User: What surface does this antibody Fv cover on the toxin HicA from Thermodesulfobacteriota?

Target: MTTYDKRLERIKRNPKDVKFTDLVSILLHYGFVEVRSKGSHRIFKHPSWNGILTLQEIRGKAKPYQVRQAIKAIEEVKHENE

Starting binder: VH: QVQLVQSGAEVKKPGSSVKVSCKASGYTFTRGAIHWVRQAPGQGLEWIGYIRPRNGKTEYNQKFKDKATITADESTNTAYMELSSLRSEDTAVYYCARYVYNNAYWGQGTLVTVSS VL: DIQMTQSPSTLSASVGDRVTITCSASSSDWAPHWYQQKPGKAPKLLIYTYTFRASGVPARFSGSGSGTEFTLTISSLQPDDFATYYCHQYDRRSSTFGQGTKVEVK

Predicted starting complex, target first:
Amino acid sequence: MTTYDKRLERIKRNPKDVKFTDLVSILLHYGFVEVRSKGSHRIFKHPSWNGILTLQEIRGKAKPYQVRQAIKAIEEVKHENE
Amino acid sequence: QVQLVQSGAEVKKPGSSVKVSCKASGYTFTRGAIHWVRQAPGQGLEWIGYIRPRNGKTEYNQKFKDKATITADESTNTAYMELSSLRSEDTAVYYCARYVYNNAYWGQGTLVTVSS
Amino acid sequence: DIQMTQSPSTLSASVGDRVTITCSASSSDWAPHWYQQKPGKAPKLLIYTYTFRASGVPARFSGSGSGTEFTLTISSLQPDDFATYYCHQYDRRSSTFGQGTKVEVK
């Protein structure tokens, strides 16, 4: 289990207080790529996943519902490619 | 573990066709895509196309659209690539590959030699 | 529809040298991966998603860059590192390799 696998499990247990930079690092590790930014909106895609993930940074934190959306996307990528 | 095992080397005459197989194991075959990549002697890697076994969807490099046909058989966990109207410049090693977020799995390669 | 341009095409180096290979992409939509290939062998993944080392890859290999410009660095070249290196991107529609960089003995 990698350090990033442990970090993913941590944010799954507590999505309410997640630093935005931590969430982005986790996403990049699992192969997500930021394709463009639009204001406070940061957009991520994955070459093996048919969705779009939109995240917002609010005072250095990610919104809890977007953390949950990111976790779901990561789990789908892991499931599809493992 | 994840493994891609390809069929053996082929020697073919110009104008004929060849079908290369890629048997997958160690994962759920319907997940992701199987890509085909060629490498002519002394040359770089060229992507040919892929198939997604779940629904049979294919995508091809435009260069190979009229040369290659990619298929998959879910019952045997095997992808195939057929090359038609072979010419000497089709002589190459052909690889199948599976990309995941943190890894890549490649077959051992299949040498196809086209000579008269 | 991604184009990838790799530089240099050939690089002569000695054991212990710092080696830098660059790759430029026509689009910033996807992150690069780096592969090592030795004659007669399939390519081996070194770096995925800009900077992450694949399992078992020595720490002397590092990736960097963002957007459309990417770099693979070998901090101290070892005898096992003489090989050809490719940058690579893929998405749901296509997969593209750079033309390769052969690292050979000076």
């Amino acid at each position: 289990m990698t350090t990033y696998d442990k970090r993913l499990e941590r944010i799954k247990r507590n999505p309410k207080d997640v630093k935005f930079t931590d969430l982005v690092s986790i996403l990049l590790h699992y192969g997500f790529v930021e394709v463009r930014s639009k204001g406070s909106h940061r957009i991520f895609k994955h070459p093996s996943w048919n969705g779009i993930l939109t995240l917002q940074e609010i005072r250095g934190k990610a919104k809890p519902y977007q953390v949950r959306q990111a976790i779901k996307a990561i789990e789908e990528v892991k499931h599809e490619n493992e | 573990q994840v493994q891609l095992v390809q069929s053996g080397a082929e020697v073919k005459k110009p104008g004929s066709s060849v079908k290369v197989s890629c048997k997958a194991s160690g994962y759920t075959f319907t997940r992701g895509a199987i890509h085909w990549v060629r490498q002519a002697p002394g040359q770089g890697l060229e992507w040919i196309g892929y198939i997604r076994p779940r629904n049979g969807k294919t995508e091809y490099n435009q260069k190979f659209k009229d040369k290659a046909t990619i298929t998959a058989d879910e019952s045997t966990n095997t992808a195939y690539m057929e090359l038609s109207s072979l010419r000497s410049e089709d002589t190459a090693v052909y690889y199948c590959a599976r990309y995941v977020y943190n890894n890549a799995y490649w077959g051992q390669g299949t040498l196809v030699t086209v000579s008269s | 529809d991604i184009q990838m341009t790799q530089s240099p095409s050939t690089l002569s180096a000695s054991v212990g040298d710092r080696v830098t290979i660059t790759c430029s992409a026509s689009s910033s939509d996807w992150a690069p991966h780096w592969y090592q290939q030795k004659p007669g062998k399939a390519p081996k993944l070194l770096i995925y998603t800009y900077t992450f080392r694949a399992s078992g890859v020595p720490a002397r290999f590092s990736g960097s860059g963002s957007g459309t410009e990417f770099t693979l660095t070998i901090s101290s070249l070892q005898p096992d590192d003489f090989a050809t290196y490719y940058c690579h991107q893929y998405d749901r529609r296509s997969s593209t390799f750079g033309q390769g960089t052969k690292v050979e003995v000076k």

Model: The heavy chain (HC) covers the target's C-terminal end, from Val77 onward. The light chain (LC) spans a helix bearing Leu28 and His29, a neighboring strand and the loop around Pro47. Numbering is sequential along each chain, and residues without HC or LC belong to the target. All structures and outcomes here are computed, not measured.

User: The first trial is HC Arg98Glu. The arginine hydrogen-bonds to the backbone of Glu80. What happens?

Model: The change is computed to be unfavorable against the parent, the best design so far, and no reliable pose emerges. Glutamate cannot donate that bond and probably repels the acidic target end.

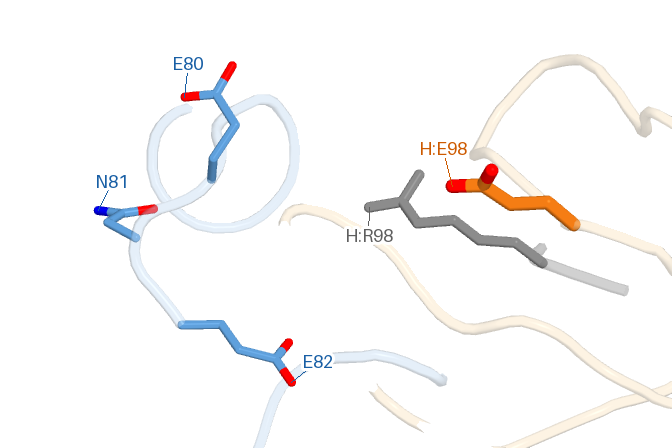
HC Arg98Glu near Glu80, Asn81 and Glu82, with the old side chain gray, the new orange and the target blue. Only one of the repeated predictions is pictured each time, with dashes for its possible hydrogen bonds; some don't hold up in repeat predictions, and the text doesn't count them.

User: What about LC Trp30Tyr/Thr49Ile? The tryptophan rests against Lys45, His46 and Pro47, the threonine against Gly31.

Model: The pair underperforms in silico, leaving the binder's placement uncertain. A smaller ring may cover the loop less well, or isoleucine may crowd the helix end.

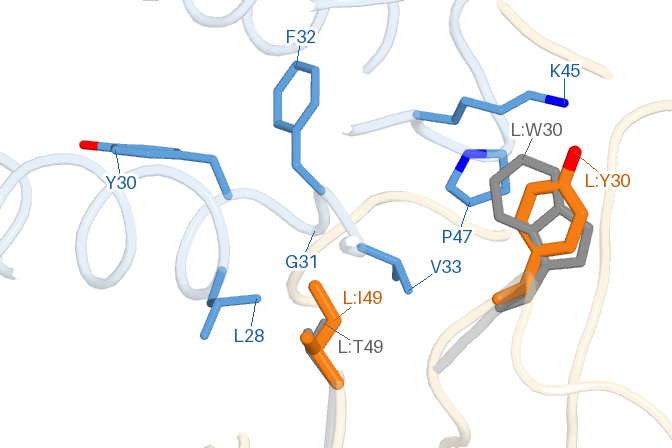
LC Trp30Tyr/Thr49Ile overlaid on the parent's pose, near Gly31, Lys45 and Pro47.

User: And HC Arg31Asn/LC Ala31Ile? The arginine hydrogen-bonds to His79 and lies against Glu80; the alanine grazes Val33.

Model: This is expected to reduce affinity, with no dependable pose. Asparagine lacks arginine's reach and charge, though the bulkier isoleucine could also be responsible.

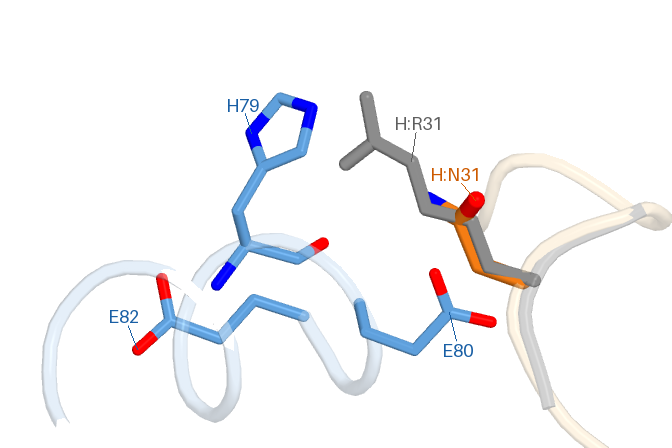
HC Arg31Asn overlaid on the parent's pose, near His79, Glu80 and Glu82.

User: HC Arg98Ser/LC Phe52Val replaces that Glu80-bonding arginine and a ring touching Tyr4, Leu28 and His29. The result?

Model: Binding is predicted to weaken, and the model settles on no clear arrangement. Both replacements are probably too short to keep the original contacts.

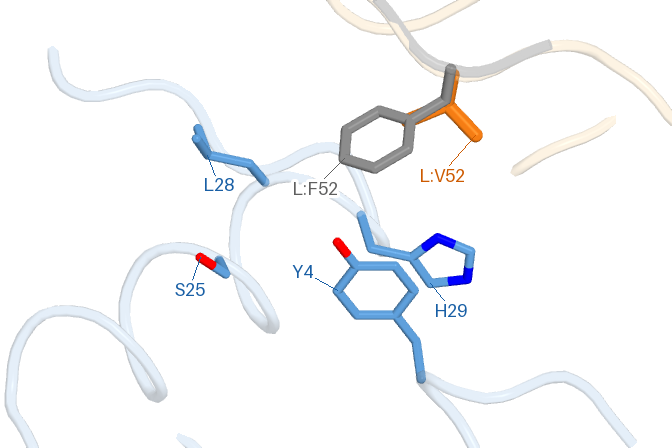
LC Phe52Val overlaid on the parent's pose, near Tyr4, Leu28 and His29.

User: How does HC Arg54Lys/LC Asp91Ser fare? The arginine forms a salt bridge with Glu80, and the aspartate just brushes Pro47.

Model: The modelled interface improves, and this becomes the parent. HC Lys54 makes no lasting contact, while LC Ser91 still brushes Pro47. The salt bridge appears dispensable, but the contacts don't explain the gain.

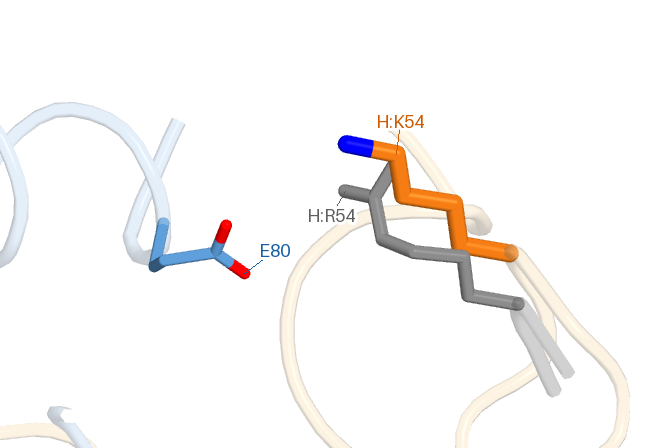
HC Arg54Lys shown with Glu80.

User: Next is HC Tyr101Lys/LC Tyr90Trp. The HC tyrosine lies against Tyr30, Val77, Lys78 and Asn81, the LC one against Pro47.

Model: This is computed to be strongly unfavorable, without a trustworthy pose. Lysine puts charge into a partly hydrophobic patch beside Lys78, and tryptophan may be too large at Pro47.

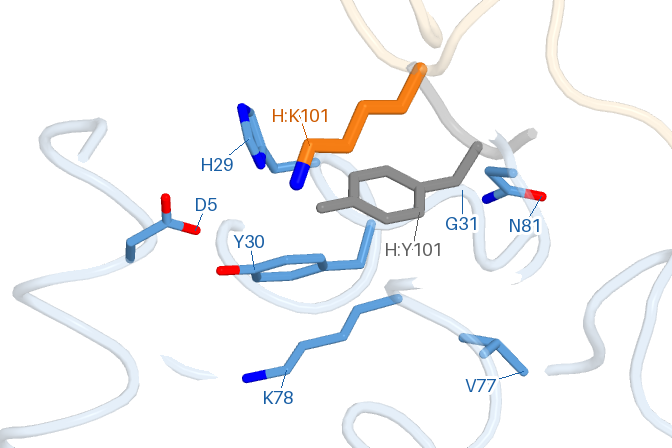
HC Tyr101Lys near Tyr30, Val77, Lys78 and Asn81.

User: HC Gly32Pro/Tyr101Ile/LC Tyr90Gly alters those same tyrosines, plus a glycine whose backbone bonds to Glu80. What follows?

Model: Affinity is expected to fall sharply, and no convincing complex forms. Proline has no backbone NH to donate, and two rings disappear, so several causes are plausible.

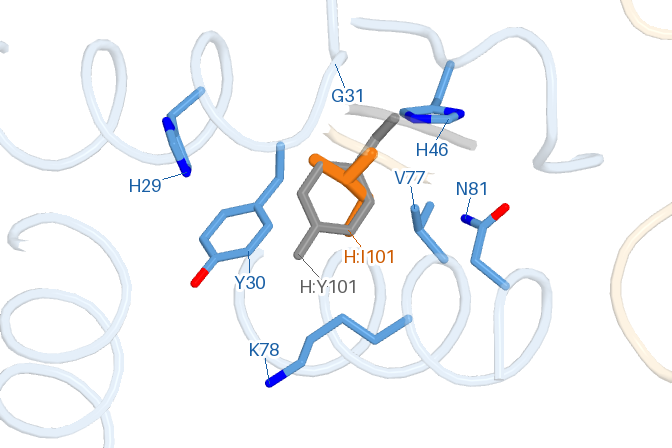
HC Tyr101Ile near Tyr30, Val77 and Lys78.

User: What about HC Tyr27Trp, at a position that only skims Glu82?

Model: It outperforms the parent in silico and is kept. Tryptophan also only skims Glu82, but LC Asp29 now meets Val35, suggesting an indirect effect on how the binder sits.

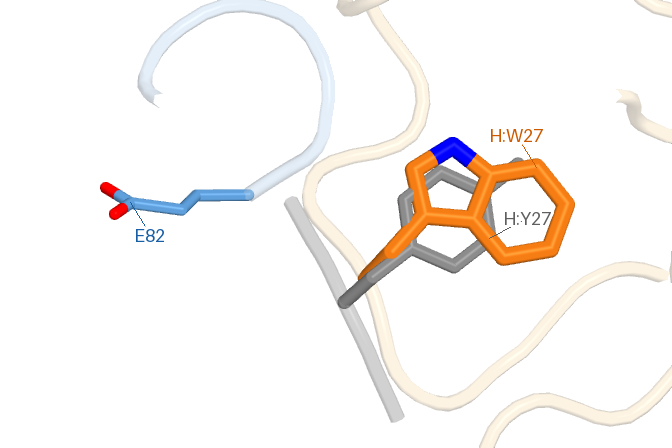
HC Tyr27Trp beside Glu82.

User: And HC Val100Leu, where valine presses against Asn81?

Model: The change is predicted to weaken binding. Leucine still touches Asn81. HC Arg31 gains contact with Glu82, and LC Arg92 trades packing on Pro47 for a backbone bond to it, while LC Asp29 leaves Val35. The longer side chain may shift the binder.

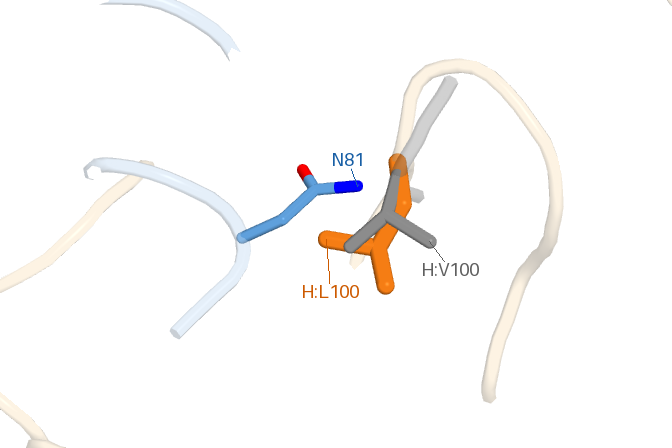
HC Val100Leu beside Asn81.

User: HC Lys57Asn/Val100Thr/LC Pro32Val changes that valine and two residues with no persistent target contact. How does it do?

Model: The set is computed to be favorable, and all three carry forward. Only HC Thr100 touches the target, at Asn81. Elsewhere, LC Asp29 reaches Lys45, LC Tyr50 meets Val33, and LC Arg92 bonds to the His46 backbone. Threonine, valine-sized but polar, may suit Asn81, though its share is unknown.

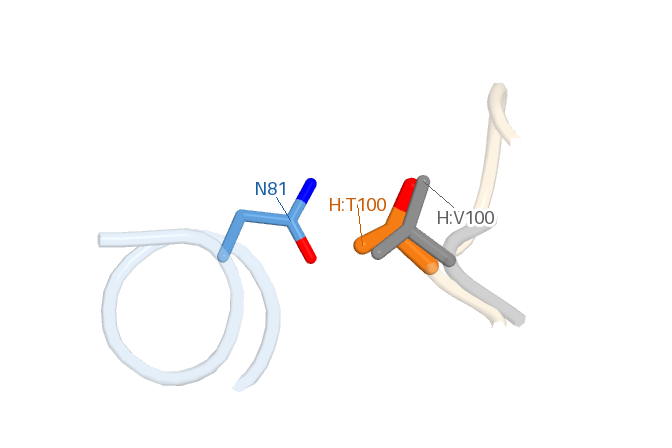
HC Val100Thr beside Asn81.

User: Now LC Tyr48Ser/Tyr90Phe/Ser91Gly. Framework residue LC Tyr48 packs against and hydrogen-bonds to His29; the other two touch Pro47, the serine only faintly.

Model: The modelled interface deteriorates badly, leaving no credible pose. Serine probably cannot reach His29, although the other changes may contribute.

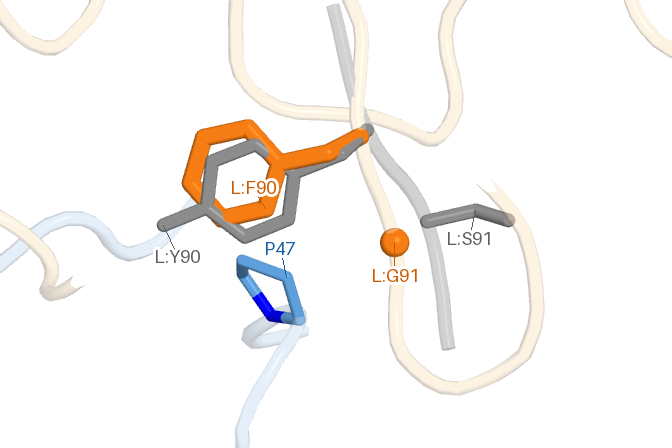
LC Tyr90Phe/Ser91Gly beside Pro47.

User: What of HC Thr100Leu/LC Phe52Ile/Tyr90Phe? These contact Asn81, the Tyr4, Leu28 and His29 patch, and Pro47, respectively.

Model: It underperforms by a wide margin in silico. HC Leu100 and LC Phe90 keep their partners, but LC Ile52 loses its patch. Despite new contacts from HC Tyr101 and HC Asn102, HC Arg31 loses its bonds to the target backbone and LC Tyr48 its bond to His29. The missing ring may let the binder slip, though leucine was already unfavorable alone.

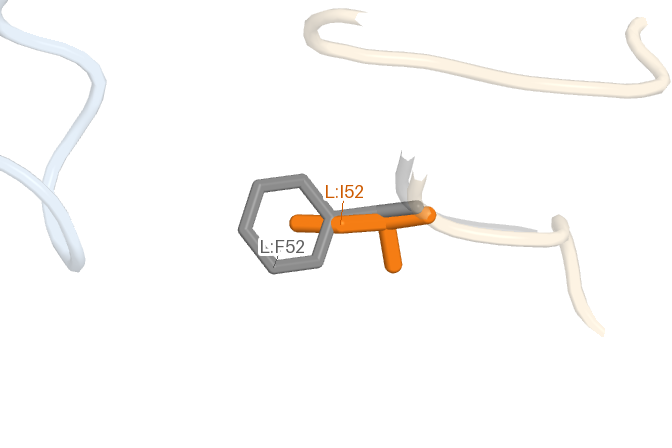
LC Phe52Ile with the parent laid onto the new pose, and no target residue close enough to draw.

User: And HC Arg98Phe/Tyr101Phe/Asn102Thr? The arginine bonds to Glu80, the tyrosine contacts Tyr30, Lys78 and Asn81, and the asparagine has no stable partner.

Model: Much weaker binding is predicted, with the pose unresolved. Phenylalanine cannot replace arginine's hydrogen bond, a loss common to every replacement tried there, but the other changes aren't cleared.

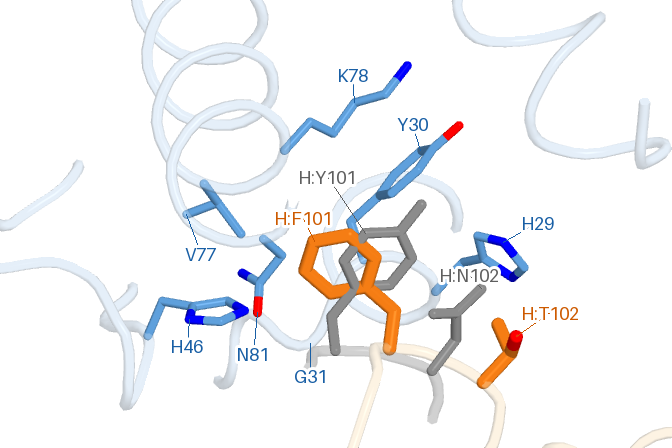
HC Tyr101Phe/Asn102Thr near His29, Tyr30, Lys78 and Asn81.

User: Consider HC Arg31Thr/Gly32Leu/Asn102Tyr. The arginine now grips His79, Glu80 and Glu82, salt-bridging the last; the glycine bonds to Glu80, and the asparagine is free.

Model: This is expected to reduce affinity greatly. HC Thr31 merely grazes Glu80, HC Leu32 meets Asn81, and HC Tyr102 reaches Thr2 and His29. HC Arg98 loses its bond, and LC Asp29 leaves Val35. New packing apparently cannot replace the polar network.

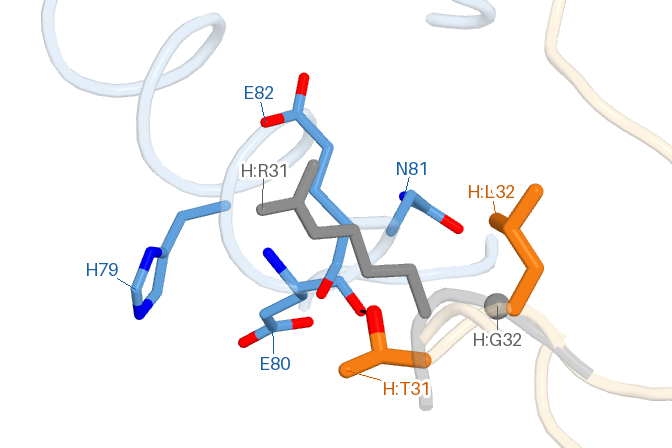
HC Arg31Thr/Gly32Leu near His79 through Glu82, with the parent laid onto the new pose.

User: LC Ser91Asp restores the starting residue where serine brushes Pro47. Does it matter?

Model: The reversal is computed to be unfavorable, although the faint contact remains. Serine therefore probably contributed to the earlier paired gain, perhaps because charge is poorly accommodated here.

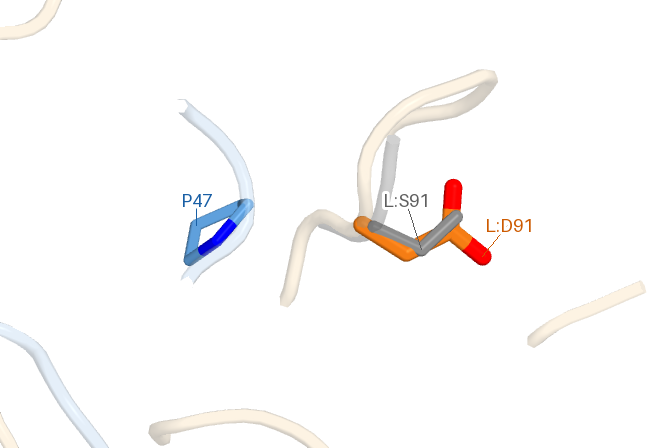
LC Ser91Asp beside Pro47.

User: How about LC Ala31Gly, where alanine grazes Val33?

Model: It is predicted to strengthen binding and joins the parent. The contact stays marginal, so it offers no explanation; glycine may let the loop settle more comfortably.

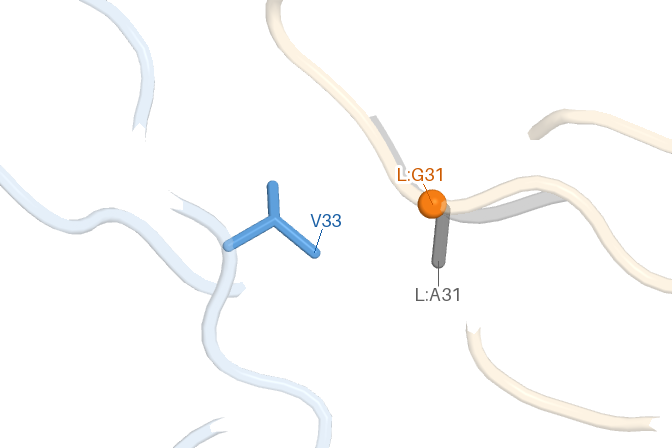
LC Ala31Gly beside Val33.

User: Then LC Asp29Thr/Tyr50Pro/Arg92Lys? The aspartate touches Val35 and salt-bridges Lys45, and the tyrosine covers Leu28 and Val33. The arginine lies on Pro47 and bonds to the backbones of His46, Trp49 and Gly51.

Model: The modelled interface deteriorates severely, and no firm pose is found. A charge pair and a ring are removed, and lysine probably cannot match arginine's spread of hydrogen bonds. Their effects can't be separated.

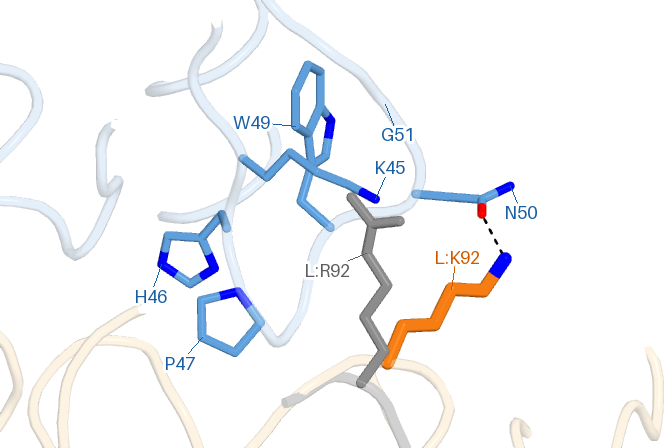
LC Arg92Lys near His46, Pro47, Trp49 and Gly51.

User: And HC Arg31Thr/LC Ser91Met? The arginine holds His79, Glu80 and Glu82, while the serine skims Pro47.

Model: This heavily underperforms in silico. Threonine only brushes His79 and Glu80, methionine still skims Pro47, and LC Trp30 loses His46. The vanished arginine bonds are the likeliest cause, though methionine is never tested alone.

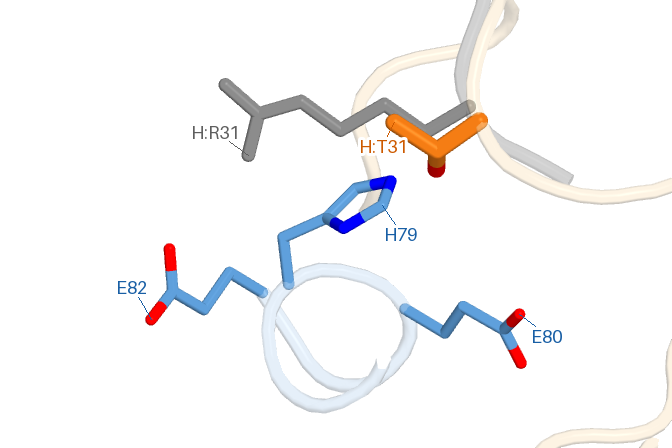
HC Arg31Thr near His79, Glu80 and Glu82.

User: Which design comes out best overall?

Model: The one carrying HC Tyr27Trp/Arg54Lys/Lys57Asn/Val100Thr/LC Ala31Gly/Pro32Val/Asp91Ser. It has a confidently modelled interface and is predicted to bind far better than the start.

Final design: VH: QVQLVQSGAEVKKPGSSVKVSCKASGWTFTRGAIHWVRQAPGQGLEWIGYIRPKNGNTEYNQKFKDKATITADESTNTAYMELSSLRSEDTAVYYCARYTYNNAYWGQGTLVTVSS VL: DIQMTQSPSTLSASVGDRVTITCSASSSDWGVHWYQQKPGKAPKLLIYTYTFRASGVPARFSGSGSGTEFTLTISSLQPDDFATYYCHQYSRRSSTFGQGTKVEVK

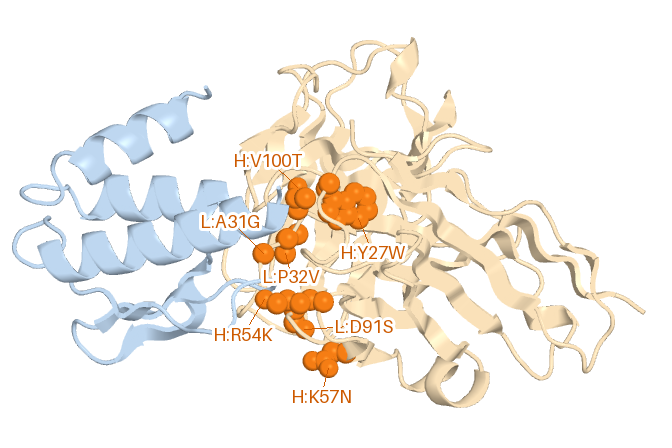
The final complex, target pale blue and binder pale orange, with changed side chains as orange spheres.

User: So what does this target want from a binder?

Model: The predictions favor hydrogen-bond donors at its acidic C-terminus: long, positive side chains at HC Arg31 and HC Arg98, with HC Gly32 supplying a backbone bond. Beside Asn81, they prefer a compact residue such as HC Thr100 to leucine.

They also favor aromatic cover: HC Tyr101 on Tyr30 and Val77, LC Tyr48, LC Tyr50 and LC Phe52 around Leu28 and His29, and LC Trp30 and LC Tyr90 at Pro47. LC Asp29 supplies an acid for Lys45, and LC Arg92 bonds to the adjoining loop's backbone. Most of these positions changed only in combination, so their individual importance is inferred.

The computed gains come largely from the margins, including LC Gly31, LC Ser91 and HC Trp27. The predictions argue against acids at HC 98 or LC 91, shortening the arginines that bond to the target backbone, and trading the central rings for small or aliphatic side chains.